Biochemist: Which surface of the target does the binder cover?

Structural biologist: A mostly helical patch on a bacterial RES domain-containing protein, along with nearby loops and part of a strand. Every structure and outcome here is a prediction, with no measured structure or affinity behind it.

Biochemist: The target sequence is MVVYRIARSKFAKDLSGEGARLAGGRWNHKGTPVIYAAESRSLAALEALVHMSQAEFLIKRKVVTIEIPKSIIPKTIKTSDLPKAWRRYPPFFKLADIGTEWALEKKDLLLRVPSAVIPEEFNILINPLHPDIKLVKISRIEDFVYDNRLQNSMK

The starting design, a 91-residue minibinder, is HKMTKKEFLKRADELGASLEKIAKKRKMKKSLKKIKKAMKKIKKKAKKKSIDPEKYGSYLADILEKSQNPDFDLEDGVDILEAVLDKIENE

Structure prediction before any mutation:
């Protein structure tokens, strides 16, 4: 399977999940490392964009292509298993409980979660604590540039 | 009221002072050098080129606001500052 991240250049090679460990995210509490990826470049780009300020938009980014053996089957979280308002911001703590528990159990390398941005599409969380993390390979790192018109609509 | 060139340069001085203070307090010598270099170039370009003070002033204001957060990552601020300089240099 192939998944994608939009990352700042200094984090493009990172598979430790340190950024999410420090900041927390929708699916992890601070202190638990997780790698957030998307099933498409467009979803990865949109997920990054929704949190950017005007100045952050100027930072150079990479699109990171990540390859995972097809034999690795993700654990999938269904929308029906989530609270009705699960897409809200700020996220429910329960979502971070789910992802943190998955990461610490180390049963599954991959957690496939619905996107809060495009709920019919999926993000792939990668567990850096799982023994099979060594099977996760970065196959490409390329410059990524948002269309400047996206910045002009930011407020 | 649109930001004037004079107001932009004053904002740049305020930002430079704020970031340098943080860099010194956290003993980040490499970042301090980058901040001083970038701010000097930004001010020099703004004096000699016709830039949009409102547009570039809003970037500096964004960085300054972020710098007030106790969790502010100074290296992120440096990266943004250098990106602002690059944008000015390519316009």
């Amino acid at each position: 399977m192939v998944v994608y991240r939009i990352a700042r250049s200094k984090f493009a090679k990172d598979l430790s999940g340190e950024g999410a460990r420090l900041a927390g995210g929708r699916w992890n509490h601070k202190g638990t490392p997780v790698i957030y990826a998307a099933e498409s470049r467009s979803l990865a780009a949109l997920e990054a964009l929704v949190h950017m300020s005007q100045a952050e938009f100027l930072i150079k980014r990479k699109v990171v292509t990540i390859e995972i053996p097809k034999s690795i089957i993700p654990k999938t979280i269904k929308t029906s298993d989530l609270p009705k308002a699960w897409r809200r911001y700020p996220p429910f703590f329960k979502l971070a409980d789910i992802g943190t528990e998955w990461a610490l159990e180390k049963k599954d390398l991959l957690l496939r979660v619905p996107s809060a941005v495009i709920p019919e599409e999926f993000n792939i969380l990668i567990n850096p604590l799982h023994p099979d993390i060594k099977l996760v390979k970065i196959s490409r790192i390329e410059d990524f540039v948002y269309d400047n018109r996206l910045q002009n609509s930011m407020k | 009221h649109k930001m004037t060139k004079k107001e932009f340069l004053k904002r740049a001085d305020e930002l430079g002072a704020s970031l340098e203070k943080i860099a010194k307090k956290r003993k980040m010598k490499k970042s301090l050098k980058k901040i001083k270099k970038a701010m000097k170039k930004i001010k020099k370009k703004a004096k000699k080129k016709s830039i949009d003070p409102e547009k570039y002033g809003s970037y500096l204001a964004d960085i300054l606001e972020k710098s007030q957060n106790p969790d502010f990552d100074l290296e992120d601020g440096v990266d943004i500052l250098e990106a602002v300089l690059d944008k000015i240099e390519n316009e």

How do they meet?

Structural biologist: Through the binder's third and fourth helices. The third faces target residues S53, Q54, A55, E56, L58 and Q151, while the fourth reaches the target's R8, K10, A55, L58 and I59. Each step is compared with the working design, the best so far, and mutations always refer to the binder.

Biochemist: What happens with Y59F/D62S/V84A?

Structural biologist: Predicted affinity falls sharply. Binder Y59 originally rests against target Q54, L58 and Q151 and hydrogen-bonds to Q151. Binder D62 hydrogen-bonds to target S53 and the backbone of A55, while binder V84 only grazes target L58. The variant has no reliable placement. Losing the tyrosine hydroxyl and the carboxylate may explain that, but the effects can't be separated.

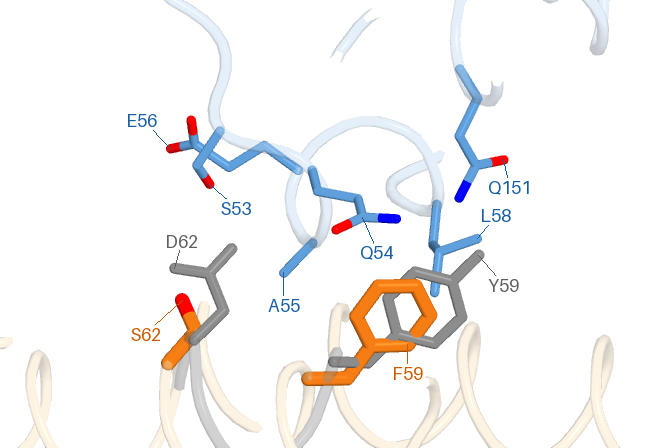
Y59F and D62S near target S53, Q54, A55 and Q151, with old side chains gray, new ones orange and target residues blue. Dashes in these pictures mark polar contacts in a single prediction; the description keeps to bonds found in a majority of the models.

Biochemist: And D62Y alone?

Structural biologist: That is predicted to be harmful. A compact carboxylate suits accepting hydrogen bonds from the target's S53 and A55 backbone, and a bulky tyrosine probably can't reproduce that geometry. Its own position in the complex is uncertain.

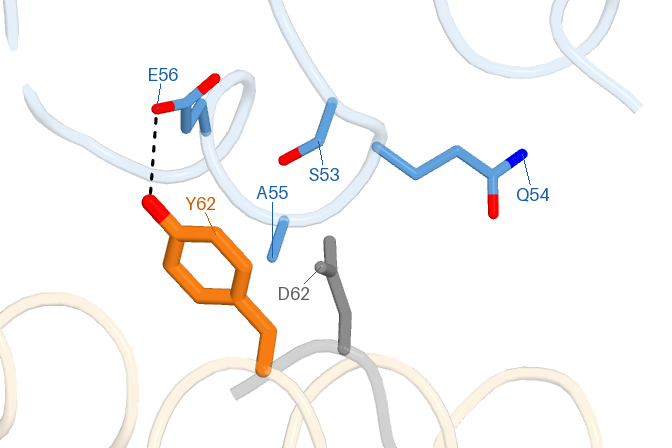
D62Y beside target S53, Q54, A55 and E56.

Biochemist: What about S58A/Y59F/V84S?

Structural biologist: It is predicted to diminish binding greatly. Alanine removes the hydroxyl that binder S58 offers target Q54, phenylalanine removes the one bonded to target Q151, and serine puts a polar group near the target's hydrophobic L58. Any of these could matter, and no clear binding mode emerges.

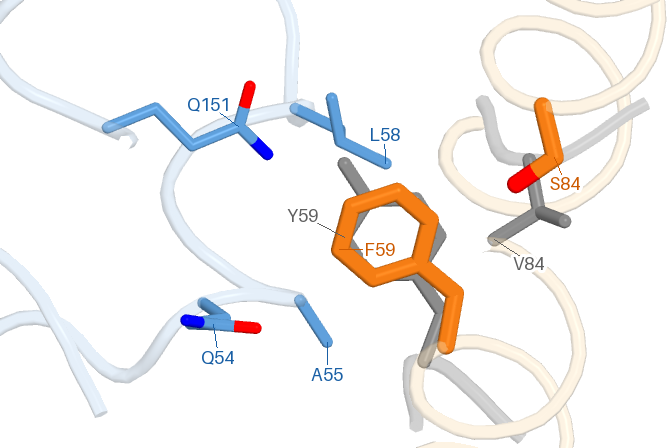
Y59F and V84S with target Q54, A55, L58 and Q151.

Biochemist: How does Y59F/V84A/D86W fare?

Structural biologist: Predicted affinity is much lower, and the docking is again unresolved. Binder D86 has no lasting target contact to lose. Y59F is common to all these large losses, which casts suspicion on the missing hydroxyl without isolating it.

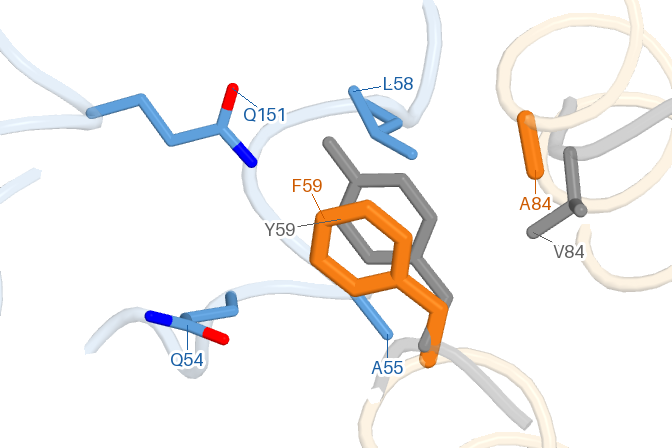
Y59F and V84A near target Q54, L58 and Q151.

Biochemist: What does Y59N do by itself?

Structural biologist: It is predicted to be severely damaging. Asparagine can form hydrogen bonds, but it is short and lacks the broad ring that lies against target Q54 and L58. With no trustworthy complex to inspect, I can only infer that polarity alone is not enough here.

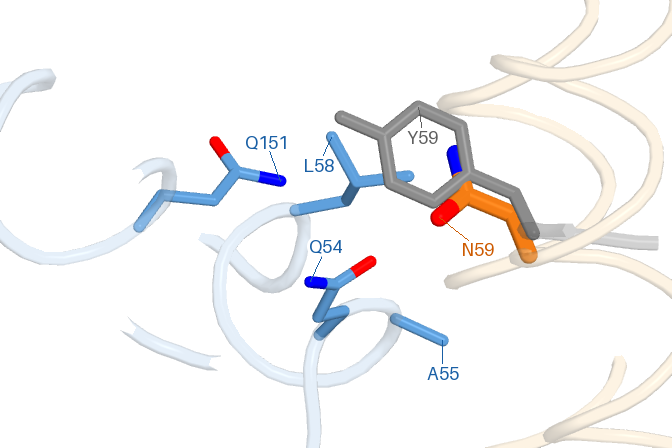
Y59N facing target Q54, A55, L58 and Q151.

Biochemist: And D79W/K87F, on the fourth helix?

Structural biologist: Predicted affinity drops steeply. Binder D79 has no persistent partner, and binder K87 merely brushes target L58 and Q151, so the old contacts don't explain it. The variant can't be placed with confidence, and the starting design remains the working design.

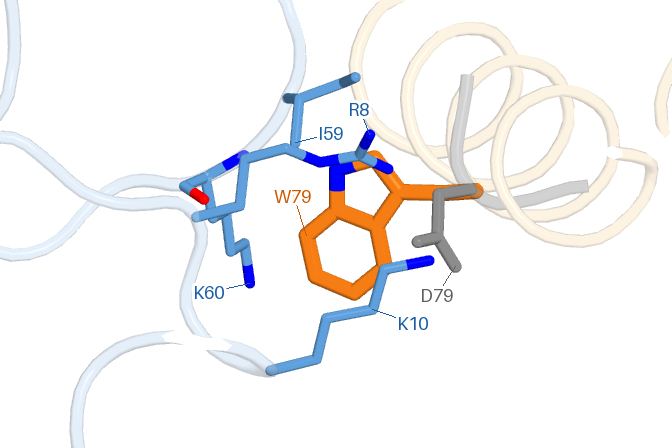
D79W near target R8, K10, I59 and K60, with the variant laid onto the earlier design's pose.

Biochemist: What comes of D62Y/A83T?

Structural biologist: The pair is predicted to diminish binding. Binder Y62 still touches target A55 but loses the aspartate's hydrogen bonds. Binder T83 keeps alanine's contact with target L58 and adds a hydrogen bond to its backbone. Elsewhere, binder D73 meets target K10, and binder D76 and D79 meet target I59. However, binder K66 lets go of target S53 and E56, and binder Y59 no longer leans on target Q151. The gains apparently don't repay the losses.

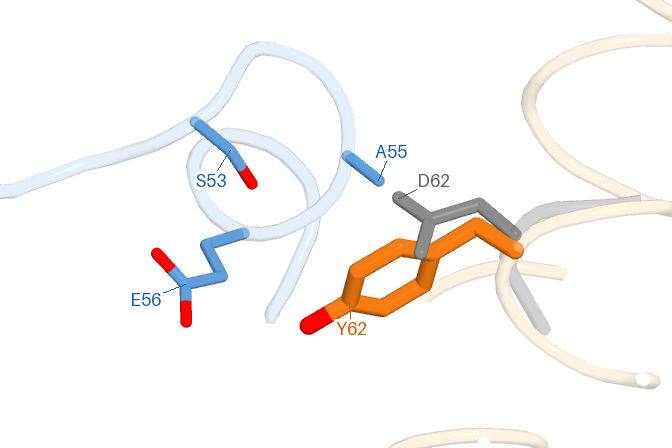
D62Y by target S53, A55 and E56, with the old binder laid onto the new pose.

Biochemist: Where does Y59M/D79E/A83L lead?

Structural biologist: To lower predicted affinity. Binder M59 touches target Q54 and A55, but gives up L58 and the hydrogen bond to Q151. Binder E79 gains a salt bridge with target R8, and binder L83 reaches target I59 as well as L58. Binder K66 loses its hydrogen bond to target S53. The new contacts look reasonable, so the missing tyrosine may outweigh them.

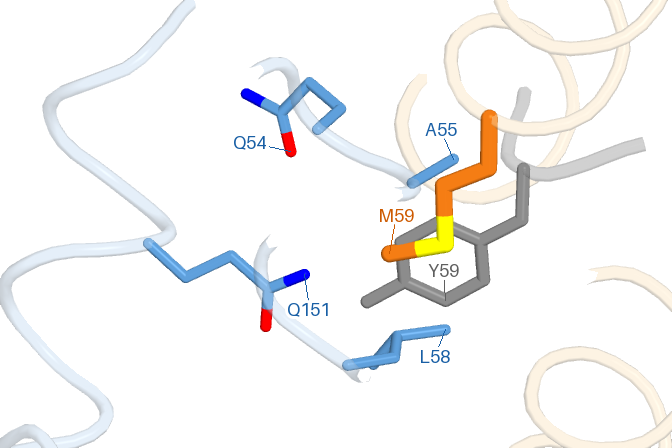
Y59M alongside target Q54, A55, L58 and Q151.

Biochemist: And Y59F/A83M?

Structural biologist: This is predicted to be very harmful. The hydroxyl for target Q151 is gone again, and a long methionine replaces the small alanine against target L58. Crowding is possible, but the predicted arrangement is too uncertain to show it.

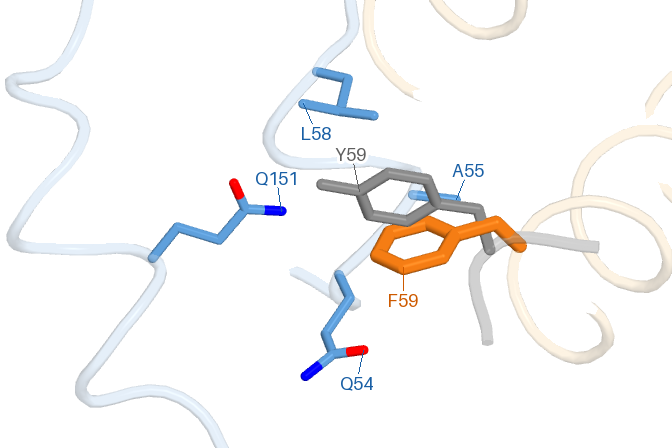
Y59F with target Q54, A55, L58 and Q151.

Biochemist: What is the result of S58V/Y59E/I80T?

Structural biologist: Predicted affinity falls a long way, with no settled binding mode. Valine can't make serine's hydrogen bond to target Q54, and glutamate puts a charge where the ring meets target L58. Threonine brings a hydroxyl to where binder I80 covers the target's nonpolar A55 and I59. Each is a plausible cost.

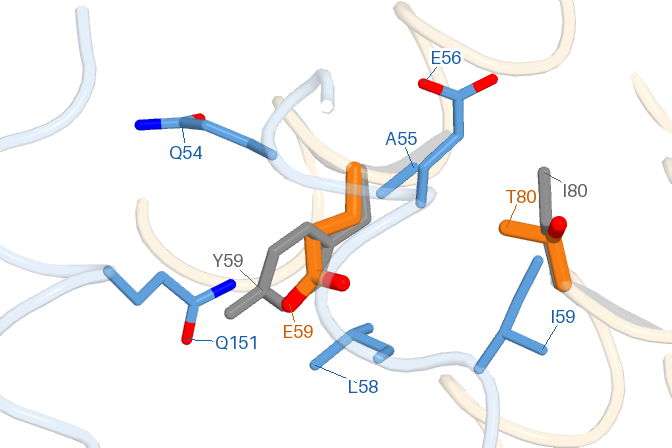
Y59E and I80T near target Q54, A55, L58, I59 and Q151, with the variant laid onto the earlier design's pose.

Biochemist: How about Y59M on its own?

Structural biologist: It is predicted to be damaging, though less so than asparagine. Methionine's placement is unclear here, but it may preserve some nonpolar contact while lacking both ring and hydroxyl. The substitutions at binder position 59 together suggest that the site wants both. The working design is still the starting one.

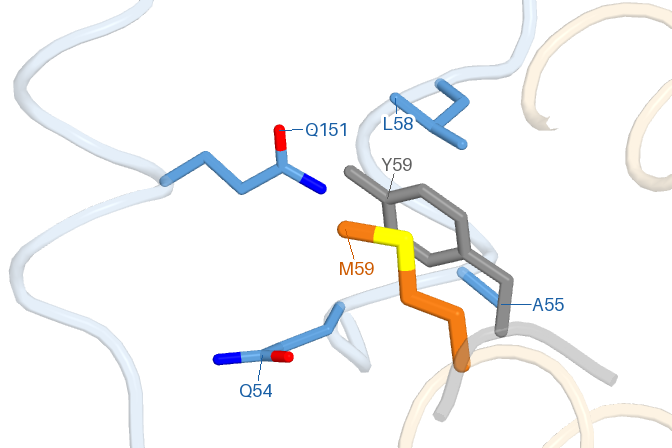
Y59M near target Q54, A55, L58 and Q151.

Biochemist: What does D76L do?

Structural biologist: Predicted affinity rises. Binder D76 forms salt bridges with target R8 and K10, whereas leucine simply lies against R8. New salt bridges appear from binder D73 to target R8 and from binder D71 to target K30, although binder Y59 loses some close contact with target Q151. Exposed salt bridges often contribute little because water competes for both charges. Leucine may do better by covering arginine's hydrocarbon stem while another aspartate pairs with its tip. This becomes the working design.

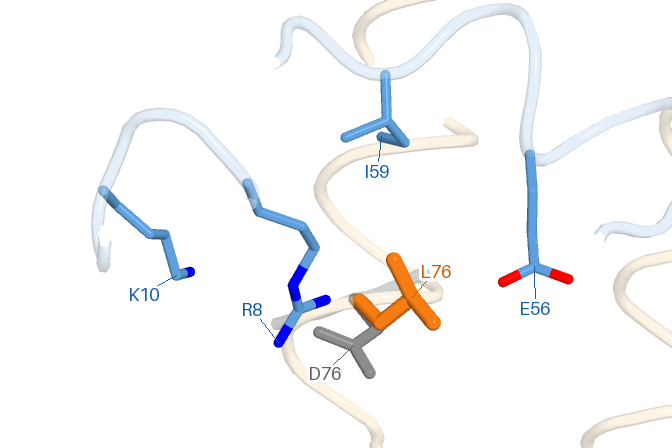
D76L among target R8, K10, E56 and I59.

Biochemist: From there, what about P53L/S58L/L76Y?

Structural biologist: The combination is predicted to boost binding. Binder Y76 keeps the contact with target R8, extends to E56 and I59, and hydrogen-bonds to E56, while binder D73 loses its salt bridge. Neither new leucine holds a steady target contact, and binder S58 has only a faint one with target Q54 by this point. The tyrosine's reach could help, as could removing a proline from the third helix, but no mutation can take sole credit. All three are carried forward.

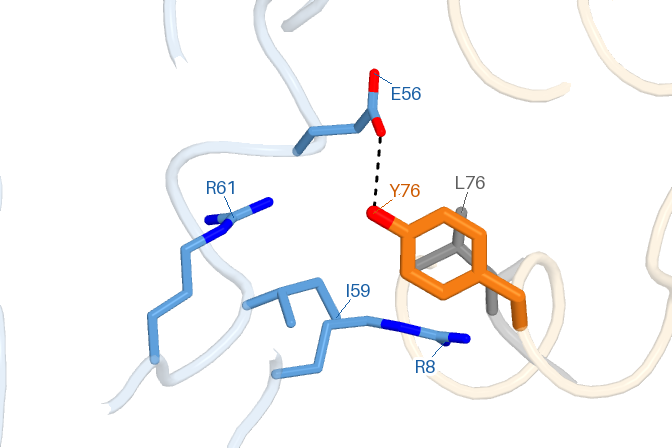
L76Y beside target R8, E56, I59 and R61.

Biochemist: And D73G/I80V/A83G?

Structural biologist: Predicted affinity is far lower, and no convincing complex forms. Binder D73, in a loop, only skims target R8. Valine trims the side chain against target A55 and I59, and G83 removes the methyl group touching target L58. Glycine also tends to destabilize helices, which may contribute. The working design is unchanged.

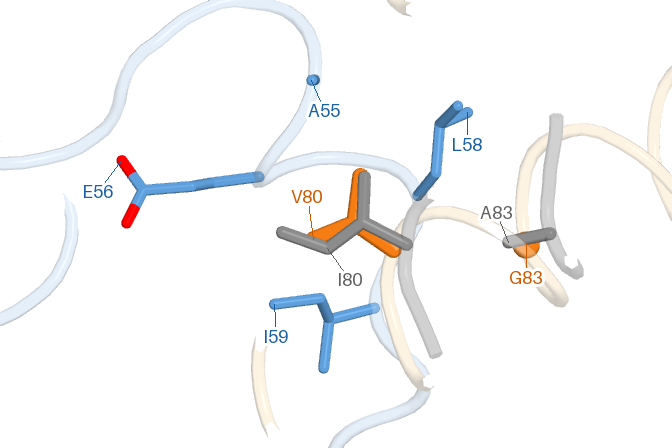
I80V and A83G facing target A55, E56, L58 and I59.

Biochemist: What happens with Y76L/I80A?

Structural biologist: It is predicted to be advantageous. Binder L76 touches target R8 and E56, giving up tyrosine's hydrogen bond and its contact with I59. Binder A80, though smaller than isoleucine, keeps target A55 and I59 and adds E56. Binder D62 now nestles against target Q54, and binder I63 against target A55. On the other side of the ledger, binder K66 loses its hydrogen bond to target S53, and binder K34 nears the like-charged target K10. Smaller side chains may let the helices sit closer. If so, the previous step's loss may owe more to its glycines than to valine, though neither step isolates position 80. Both mutations are kept.

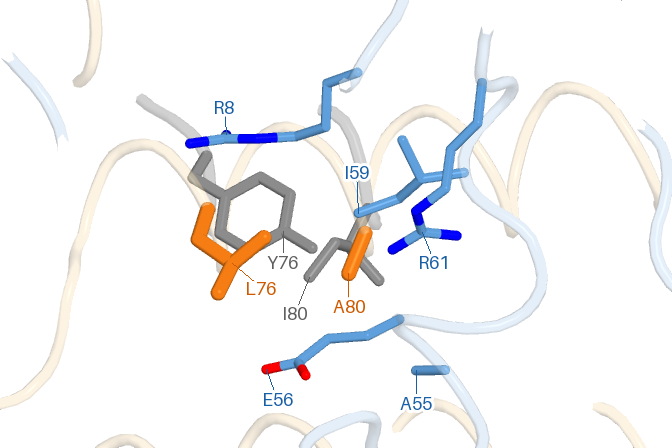
Y76L and I80A with target R8, A55, E56, I59 and R61.

Biochemist: Which design is best overall?

Structural biologist: That last one, which carries P53L/S58L/D76L/I80A relative to the start. Its predicted affinity is much higher, and its interface is modelled with confidence.

Its sequence is HKMTKKEFLKRADELGASLEKIAKKRKMKKSLKKIKKAMKKIKKKAKKKSIDLEKYGLYLADILEKSQNPDFDLELGVDALEAVLDKIENE

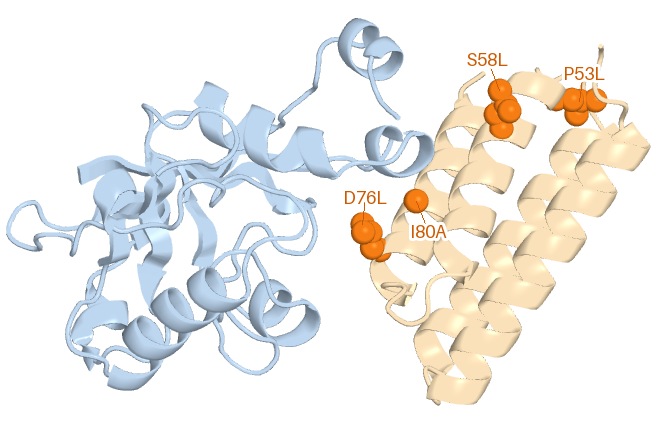
The whole final complex, with the target pale blue, the binder pale orange and side chains that differ from the start as orange spheres.

Biochemist: So what does this target want from a binder?

Structural biologist: On the binder's third helix, the predictions favor tyrosine at 59, lying against target Q54, A55 and L58 and hydrogen-bonding to Q151. They also favor aspartate at 62, bonded to target S53 and the A55 backbone. On the fourth helix, they prefer leucine to aspartate at 76, against target R8 and E56. Alanines at 80 and 83 fit over the target's A55, L58 and I59, though the evidence for them comes from combined mutations.

Complementary charges surround this core in the final model, with binder E65 paired to target K155, binder K66 to target E56, and binder D79 to target R8 and K10.

The predictions argue against replacing binder Y59 or D62 and, less specifically, against bulky aromatics at 79 and 87 together or combinations that put glycine in the fourth helix. Extra contacts elsewhere don't make up for losing Y59 or D62 in any variant here.